Student: The target is the bacterial chemotaxis protein CheW: MGMKDIIMFEIDEERYGFPIDFVREVVEVPKIMPVPETPDFLLGIINLRGEILAVIDTKMRLGLSKTQVDDMSKLIIVESDEHKAGFLVRKLPSVIHIDEEKIVDENFSLSPKVDAKYIAGVVEEEFLVILRPEKLLSVNVD

The starting nanobody, numbered sequentially along its chain, is: EVQLVESGGGLVQAGGSLRLSCVASGITISSNVMAWYRQPPGNERDWVATIIIGFTKYADSVKGRFTVSRDNAKNTLYLQMNSLEPEDTATYYCWDANNRIWGQGTLVTVSS

The two are predicted to dock like this:
């Protein structure tokens, strides 16, 4: 019987999360410096304690509408393999503890709005879509 | 010393292919916003392609013909150029947006 820790955030009143193993920290949004001629879901770059990181509009990366950055915005710093970036969310995300047996990775009855390639699993009793951060950081998703 | 050095340019017939390289030294580019620009003779420098982390974006004029990629082990950015046209004739530059540095450029000439 295993437990899985998920950092949970909401988009349009729907619950999404990243496995905490991919998450390094959650920070206030530093000044975002736009970079021209980048994909629409890339808001720009930030300087986080001397490290330059890309900032991804999580909602747009998932194929949904654009997020407005405001004073309630937070960044979830995610790392997978050689890639590290900030994922923009609105409001402080929370950690939720999930029984691994409740995670369904196929034949969901819940019908998520995001592409299945980004979905690691669903916890139907929590209305939670667990995402695959490594796929959200990948070149091959276009 | 930090520098970007492009290579692989040359004379090629229309319809041909070239692969450009941009080798970085003094910095690691694996997570940087990197781009290719080109400057046609007598014209302004134009954006060609960008690579960020694992994402790419292309100018409309090169979509489907050019591919930007990166080899982190060699600290090298690539531009694979296929189906070259005379309009692709330009000096091609590598750009690191994080450090705001340009390479010296490599000349590509596409003959009809």
């Amino acid at each position: 019987m295993g437990m899985k820790d998920i950092i949970m955030f909401e988009i349009d009143e729907e619950r999404y999360g990243f496995p905490i193993d991919f998450v390094r920290e959650v920070v206030e949004v530093p000044k975002i410096m736009p970079v021209p001629e980048t994909p629409d879901f890339l808001l720009g770059i930030i300087n986080l304690r001397g490290e330059i990181l890309a900032v991804i509009d999580t909602k747009m990366r998932l194929g949904l509408s654009k997020t407005q950055v405001d004073d309630m915005s937070k960044l979830i710093i995610v790392e997978s393999d050689e890639h590290k970036a900030g994922f923009l969310v609105r409001k402080l995300p929370s950690v939720i503890h999930i029984d691994e047996e409740k995670i369904v990775d196929e034949n969901f009855s819940l019908s998520p709005k995001v592409d299945a390639k980004y979905i690691a699993g669903v916890v139907e009793e929590e209305f939670l879509v667990i995402l695959r951060p490594e796929k959200l950081l990948s070149v091959n998703v276009d | 010393e930090v520098q970007l050095v492009e290579s692989g340019g040359g004379l090629v017939q229309a319809g041909g292919s070239l692969r450009l390289s941009c080798v970085a030294s003094g910095i690691t580019i694996s997570s940087n916003v990197m781009a290719w620009y080109r400057q046609p003779p007598g014209n302004e420098r134009d954006w060609v392609a960008t690579i960020i982390i694992g994402f790419t974006k292309y100018a409309d004029s090169v979509k489907g013909r050019f591919t930007v990629s990166r080899d982190n082990a060699k600290n090298t950015l690539y531009l694979q150029m296929n189906s070259l046209e005379p309009e692709d004739t330009a000096t091609y530059y590598c750009w690191d947006a994080n450090n705001r540095i340009w390479g010296q450029g490599t000349l590509v000439t596409v003959s009809s």

Tutor: Every structure and every effect on binding here is a computed prediction, not a measurement.

Student: What does R100L, in the binder's CDR3, do?

Tutor: The variant ranks about the same, so the starting design remains the current lead. R100 only grazes target M33, and the leucine variant has no reliable pose from which to read new contacts.

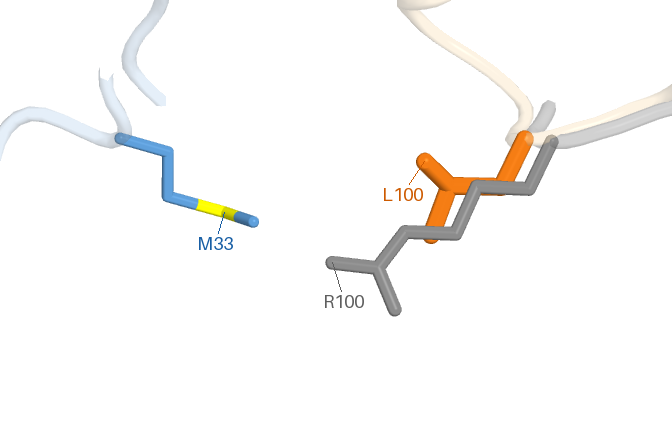
R100L beside target M33, with the old side chain in gray, the new one in orange and the target in blue. Only one of the repeated predictions is pictured each time, with dashes for its possible hydrogen bonds; the discussion ignores those that don't recur across predictions.

Student: And I52E, in CDR2?

Tutor: It ranks worse and is dropped. The binder's I52 rests against target L42 and A54, both nonpolar. The glutamate variant cannot be placed with confidence, but a charge would plausibly suit that patch poorly, since it gives up water without finding a polar partner.

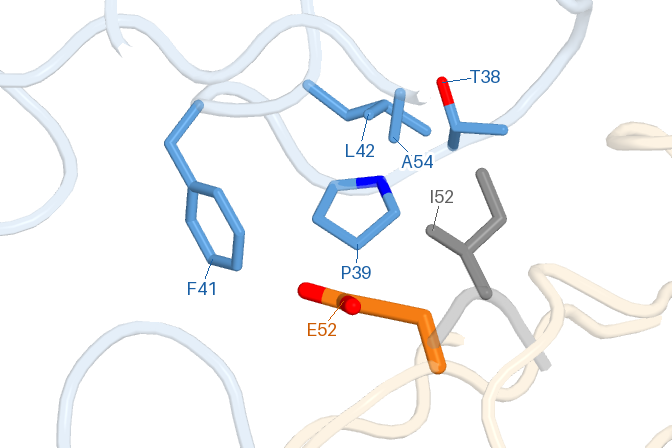
I52E with target P39, F41, L42 and A54.

Student: What about G54F in the same loop?

Tutor: Predicted affinity is lower, so glycine stays. The binder's G54 lightly brushes the target from L137 to N140. A ring may be too bulky there, though the variant's pose is too uncertain to show it.

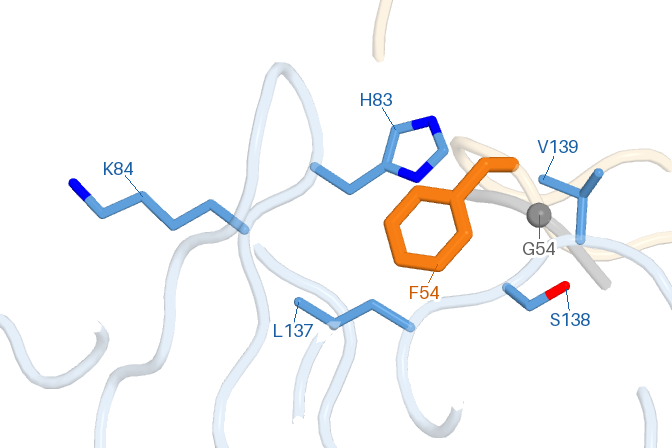
G54F with target H83, L137, S138 and V139.

Student: How does I52V fare?

Tutor: It ranks better and becomes the current lead. Valine keeps the contact with target L42 and gives up the one with A54. Lost contact does not explain a gain, but a smaller side chain that is still nonpolar may fit more comfortably.

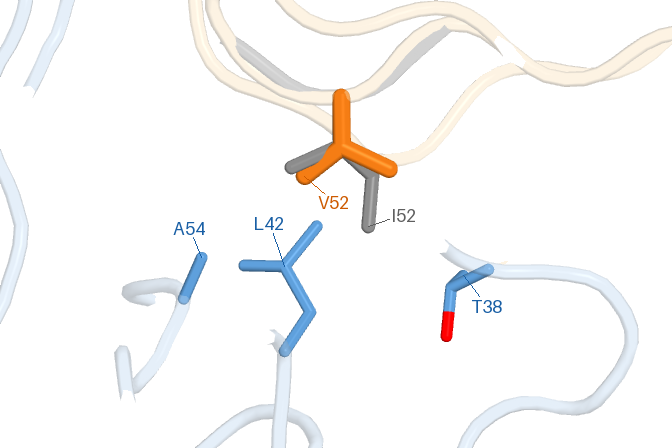
I52V with target T38, L42 and A54.

Student: What happens with I53L next door?

Tutor: Predicted affinity is far higher, and the mutation joins I52V in the current lead. Isoleucine touches target A54, H83 and L137, whereas leucine lies against A54, I56, H83 and A85. The binder's K57 also stops packing against target E37. Leucine is the same size but branches farther from the backbone, which probably helps it reach the nonpolar I56 and A85 on the target's strands.

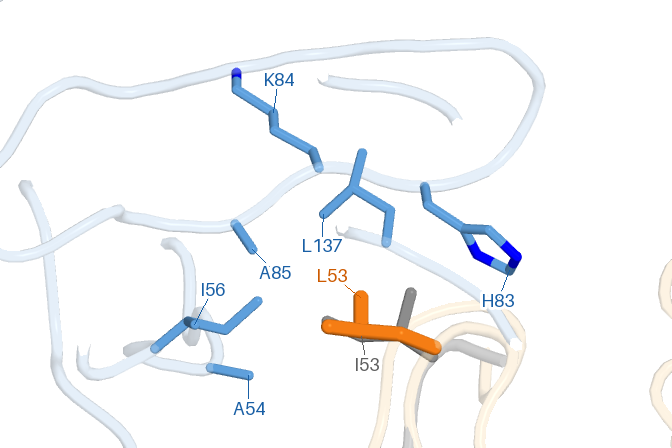
I53L with target A54, I56, H83, A85 and L137.

Student: And N32D, in CDR1?

Tutor: This variant ranks better, so D32 is carried forward. The mutation adds a negative charge with little change in shape. Neither residue makes a lasting contact with the target, so the contacts leave the gain unexplained.

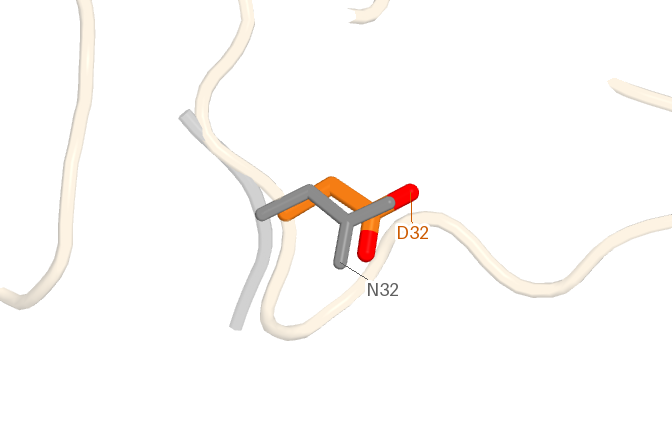
N32D, with no target residue near enough to draw.

Student: What does G54N do?

Tutor: It ranks far worse and is discarded. In the current lead, G54 forms backbone-to-backbone hydrogen bonds with target L137 and V139. Asparagine merely leans on S138 and V139, and the binder's L53 loses target I56 and A85. Glycine, lacking a side chain, probably permits a close approach or a backbone bend that also seats its neighbour.

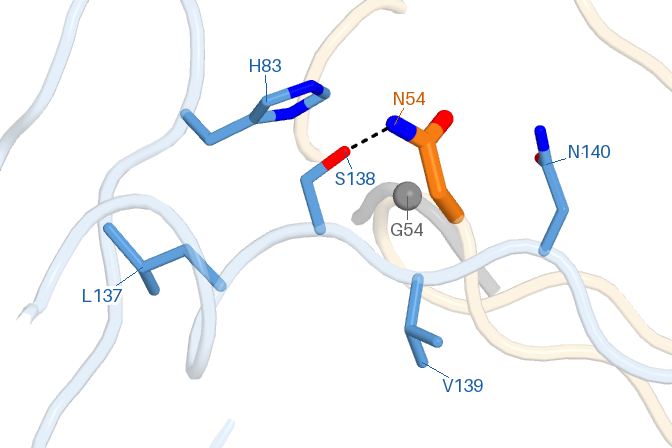
G54N with target L137, S138 and V139.

Student: How about A97F, in CDR3?

Tutor: Predicted affinity is lower, and alanine stays. A97 touches target V35. Phenylalanine reaches P36 as well, but the binder's W95 loses its own contact with V35, so the ring may be crowding out a useful neighbour.

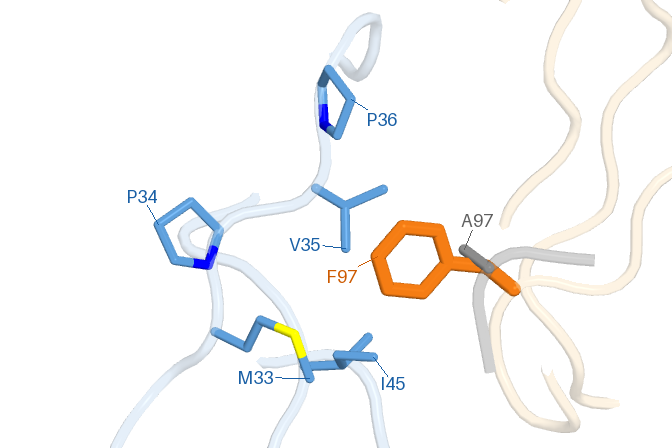
A97F with target M33, V35, P36 and I45.

Student: What comes of S31N, in CDR1?

Tutor: It ranks better and enters the current lead. Serine has no persistent partner, while asparagine lies against target K84 and hydrogen-bonds to its backbone. The longer amide side chain seems to span a gap that serine cannot.

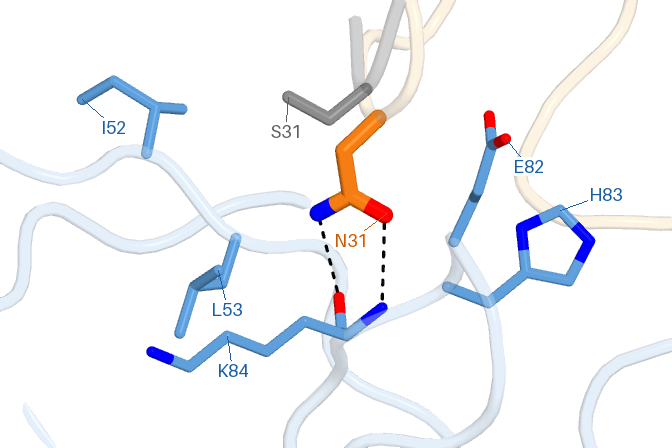
S31N with target E82, H83 and K84.

Student: And F55E, in CDR2?

Tutor: The variant ranks worse, so it is set aside. F55 lies against target F41, R61, L137, S138 and V139. Glutamate keeps F41 and forms a salt bridge with R61, but the pose shifts. Although the binder's N31, V33 and T50 gain contacts, its L53 loses target H83 and A85, and its G54 loses a backbone hydrogen bond to H83. The salt bridge apparently cannot repay that disturbance.

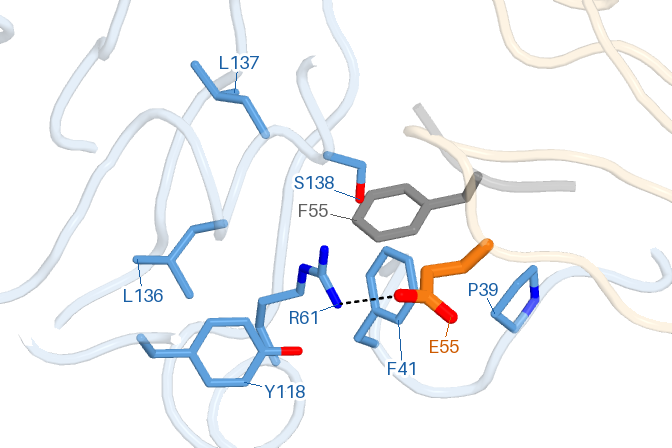
F55E with target F41, R61, L137 and S138.

Student: What about G54S?

Tutor: Predicted affinity is far lower, and the current lead stands. Serine touches target S138 and hydrogen-bonds to the backbone of V139, replacing glycine's backbone bonds with H83, L137 and V139. The binder's L53 also loses target I56. Even a small side chain appears to be too much here.

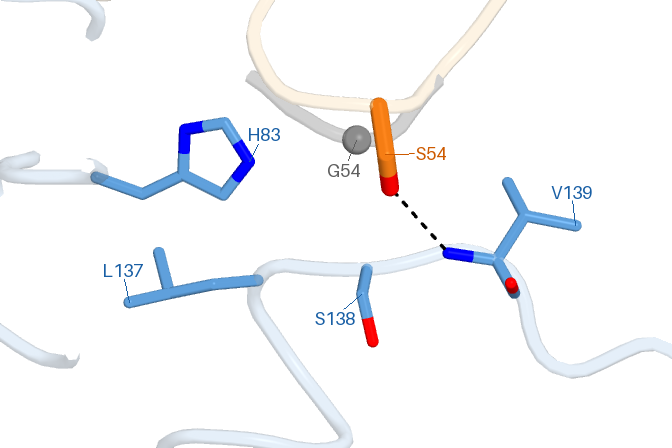
G54S with target H83, L137, S138 and V139.

Student: How does F55G compare?

Tutor: It ranks about level with the current lead, which keeps F55. Glycine only skims the surface the ring covered. The binder's L53 loses target I56 and A85, and G54 loses its bond to H83. Meanwhile, binder N31, T50 and I51 gain contacts with target H83, T38 and V139, respectively. These may compensate, and the ring appears dispensable despite its broad contact.

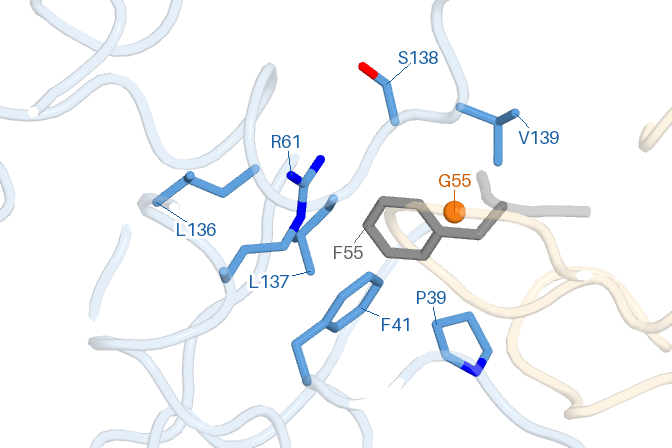
F55G with target P39, F41, R61, S138 and V139.

Student: What does N31Y do?

Tutor: It ranks far worse, so asparagine stays. Tyrosine hydrogen-bonds to target E79 and touches E82, H83 and K84, and the binder's L53 gains target A54. However, the hydrogen bond to the K84 backbone is gone. That bond, or a compact fit, seems to matter more than wider contact.

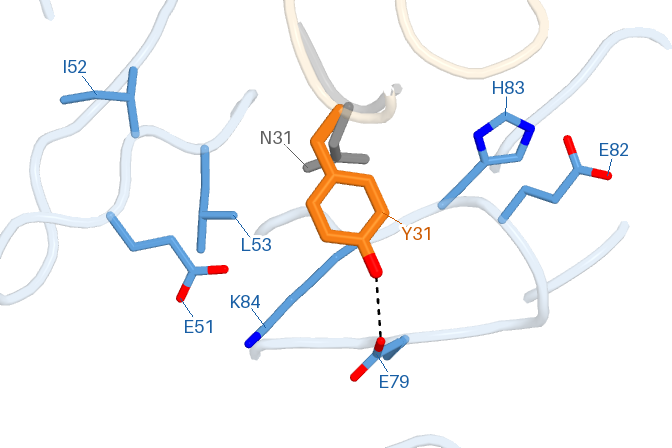
N31Y with target E79, E82, H83 and K84.

Student: And A97T?

Tutor: Predicted affinity is essentially unchanged, and the mutation is not kept. Threonine touches target V35 as alanine does, suggesting room for a modest side chain. The salt bridge from binder K57 to target E37 disappears without evident cost.

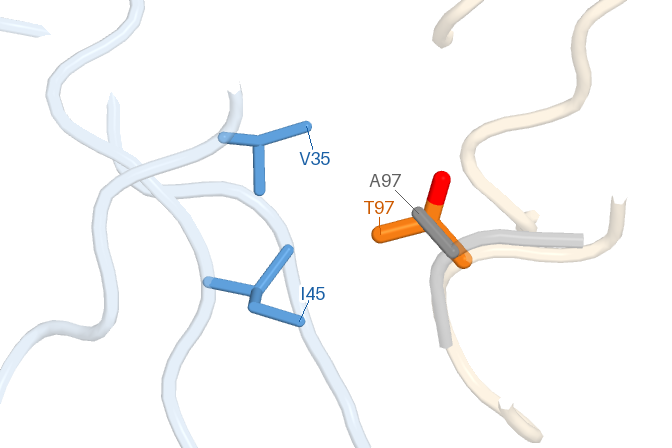
A97T with target V35 and I45.

Student: What happens with F55K?

Tutor: This one ranks far worse and is dropped. Of the ring's target partners, lysine keeps only F41. The pose shifts, with the same gains and losses elsewhere as in F55E. Since glycine is tolerated, introducing a charge is a likelier problem than removing the ring. Lysine may fare worse than glutamate because target R61 is also positive.

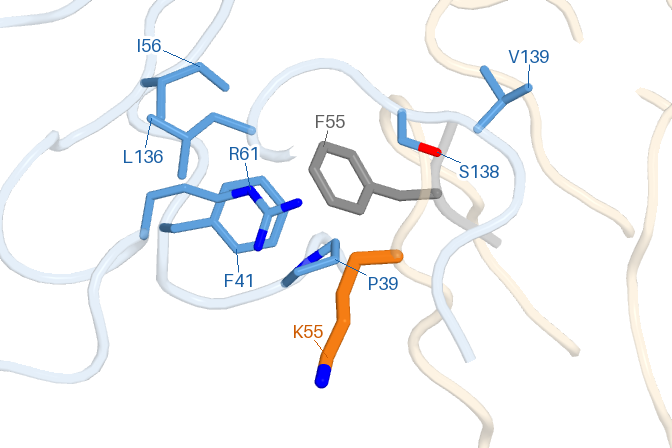
F55K with target F41, R61, S138 and V139.

Student: How about L53E in the binder?

Tutor: Predicted affinity is far lower, so leucine remains. It sits against target I56, H83, A85 and L137, while glutamate keeps only H83, adding a hydrogen bond to it. Binder N31 also loses its hold on target K84, and G54 its bond to H83. A carboxylate probably cannot settle into this largely nonpolar site, and its neighbours suffer too.

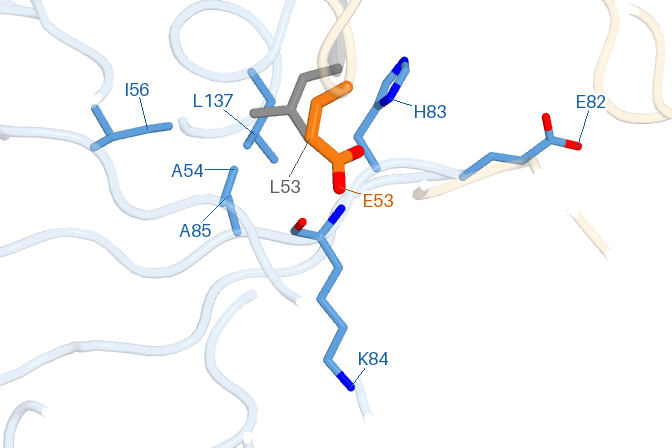
L53E with target I56, H83, A85 and L137.

Student: What does T50I, in CDR2, do?

Tutor: It ranks far worse, and threonine is retained. T50 hydrogen-bonds to the backbone of target E37. Isoleucine has no hydroxyl and makes only glancing contact from V35 to T38. The salt bridge from binder K57 to E37 goes too, but A97T loses that harmlessly, so the missing hydrogen bond is the likelier cause.

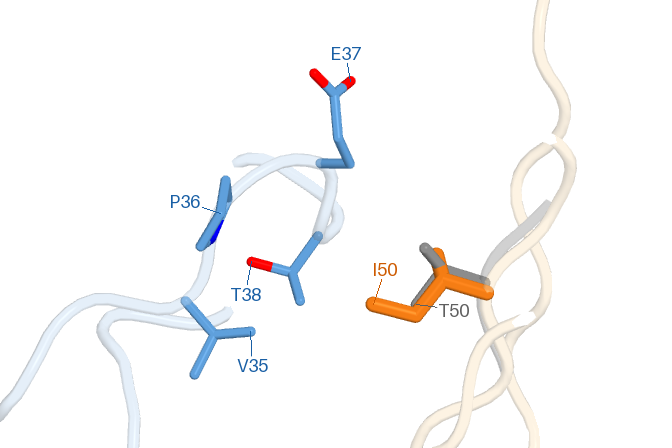
T50I with target V35, P36, E37 and T38.

Student: And G54R?

Tutor: The variant ranks far worse, leaving the current lead in place. Arginine rests against target H83 and S138, but glycine's backbone hydrogen bonds vanish and the binder's L53 loses target I56. As with asparagine and serine, side-chain contact seems a poor substitute for backbone pairing.

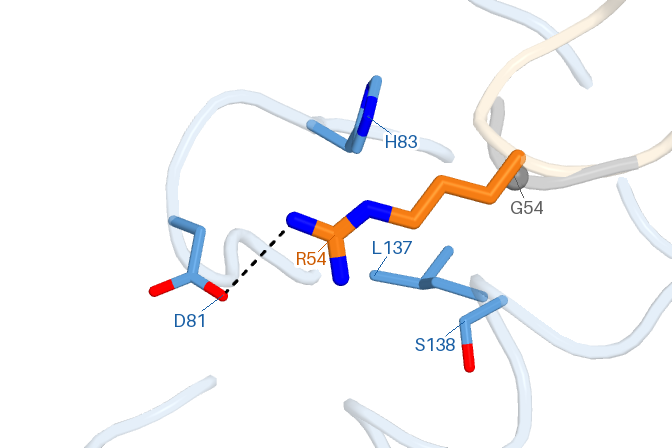
G54R with target D81, H83, L137 and S138.

Student: Which design is best overall?

Tutor: The one carrying S31N/N32D/I52V/I53L, which ranks far better than the start and has a confidently predicted interface. Its sequence is: EVQLVESGGGLVQAGGSLRLSCVASGITISNDVMAWYRQPPGNERDWVATIVLGFTKYADSVKGRFTVSRDNAKNTLYLQMNSLEPEDTATYYCWDANNRIWGQGTLVTVSS

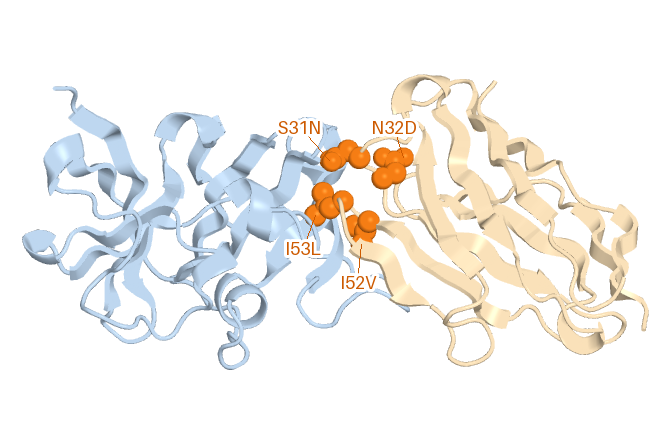
The final complex, with the target in pale blue, the binder in pale orange and the S31N/N32D/I52V/I53L side chains as orange spheres.

Student: So what does CheW want from a binder?

Tutor: The predictions favor an interface centred on CDR2, combining well-shaped nonpolar side chains with hydrogen bonds to the target's backbone. Binder position 52 does best with valine against target L42, and position 53 with leucine against target I56, H83, A85 and L137. At 54 they favor glycine, whose backbone bonds to target H83, L137 and V139; every replacement tried ranks lower.

Around that core, they favor compact polar residues: binder T50 for the backbone of target E37, and binder N31 for that of K84. Position 97 suits a small side chain against target V35, and aspartate is preferred at 32 for no visible reason. Binder W47, K57, N72 and N98 also touch the target, but no variant tests them directly.

The predictions argue against glutamate at binder 52 or 53, a charge of either sign at 55, where phenylalanine and glycine both serve, large rings at 31 or 97, and trading the hydroxyl at 50 for nonpolar bulk.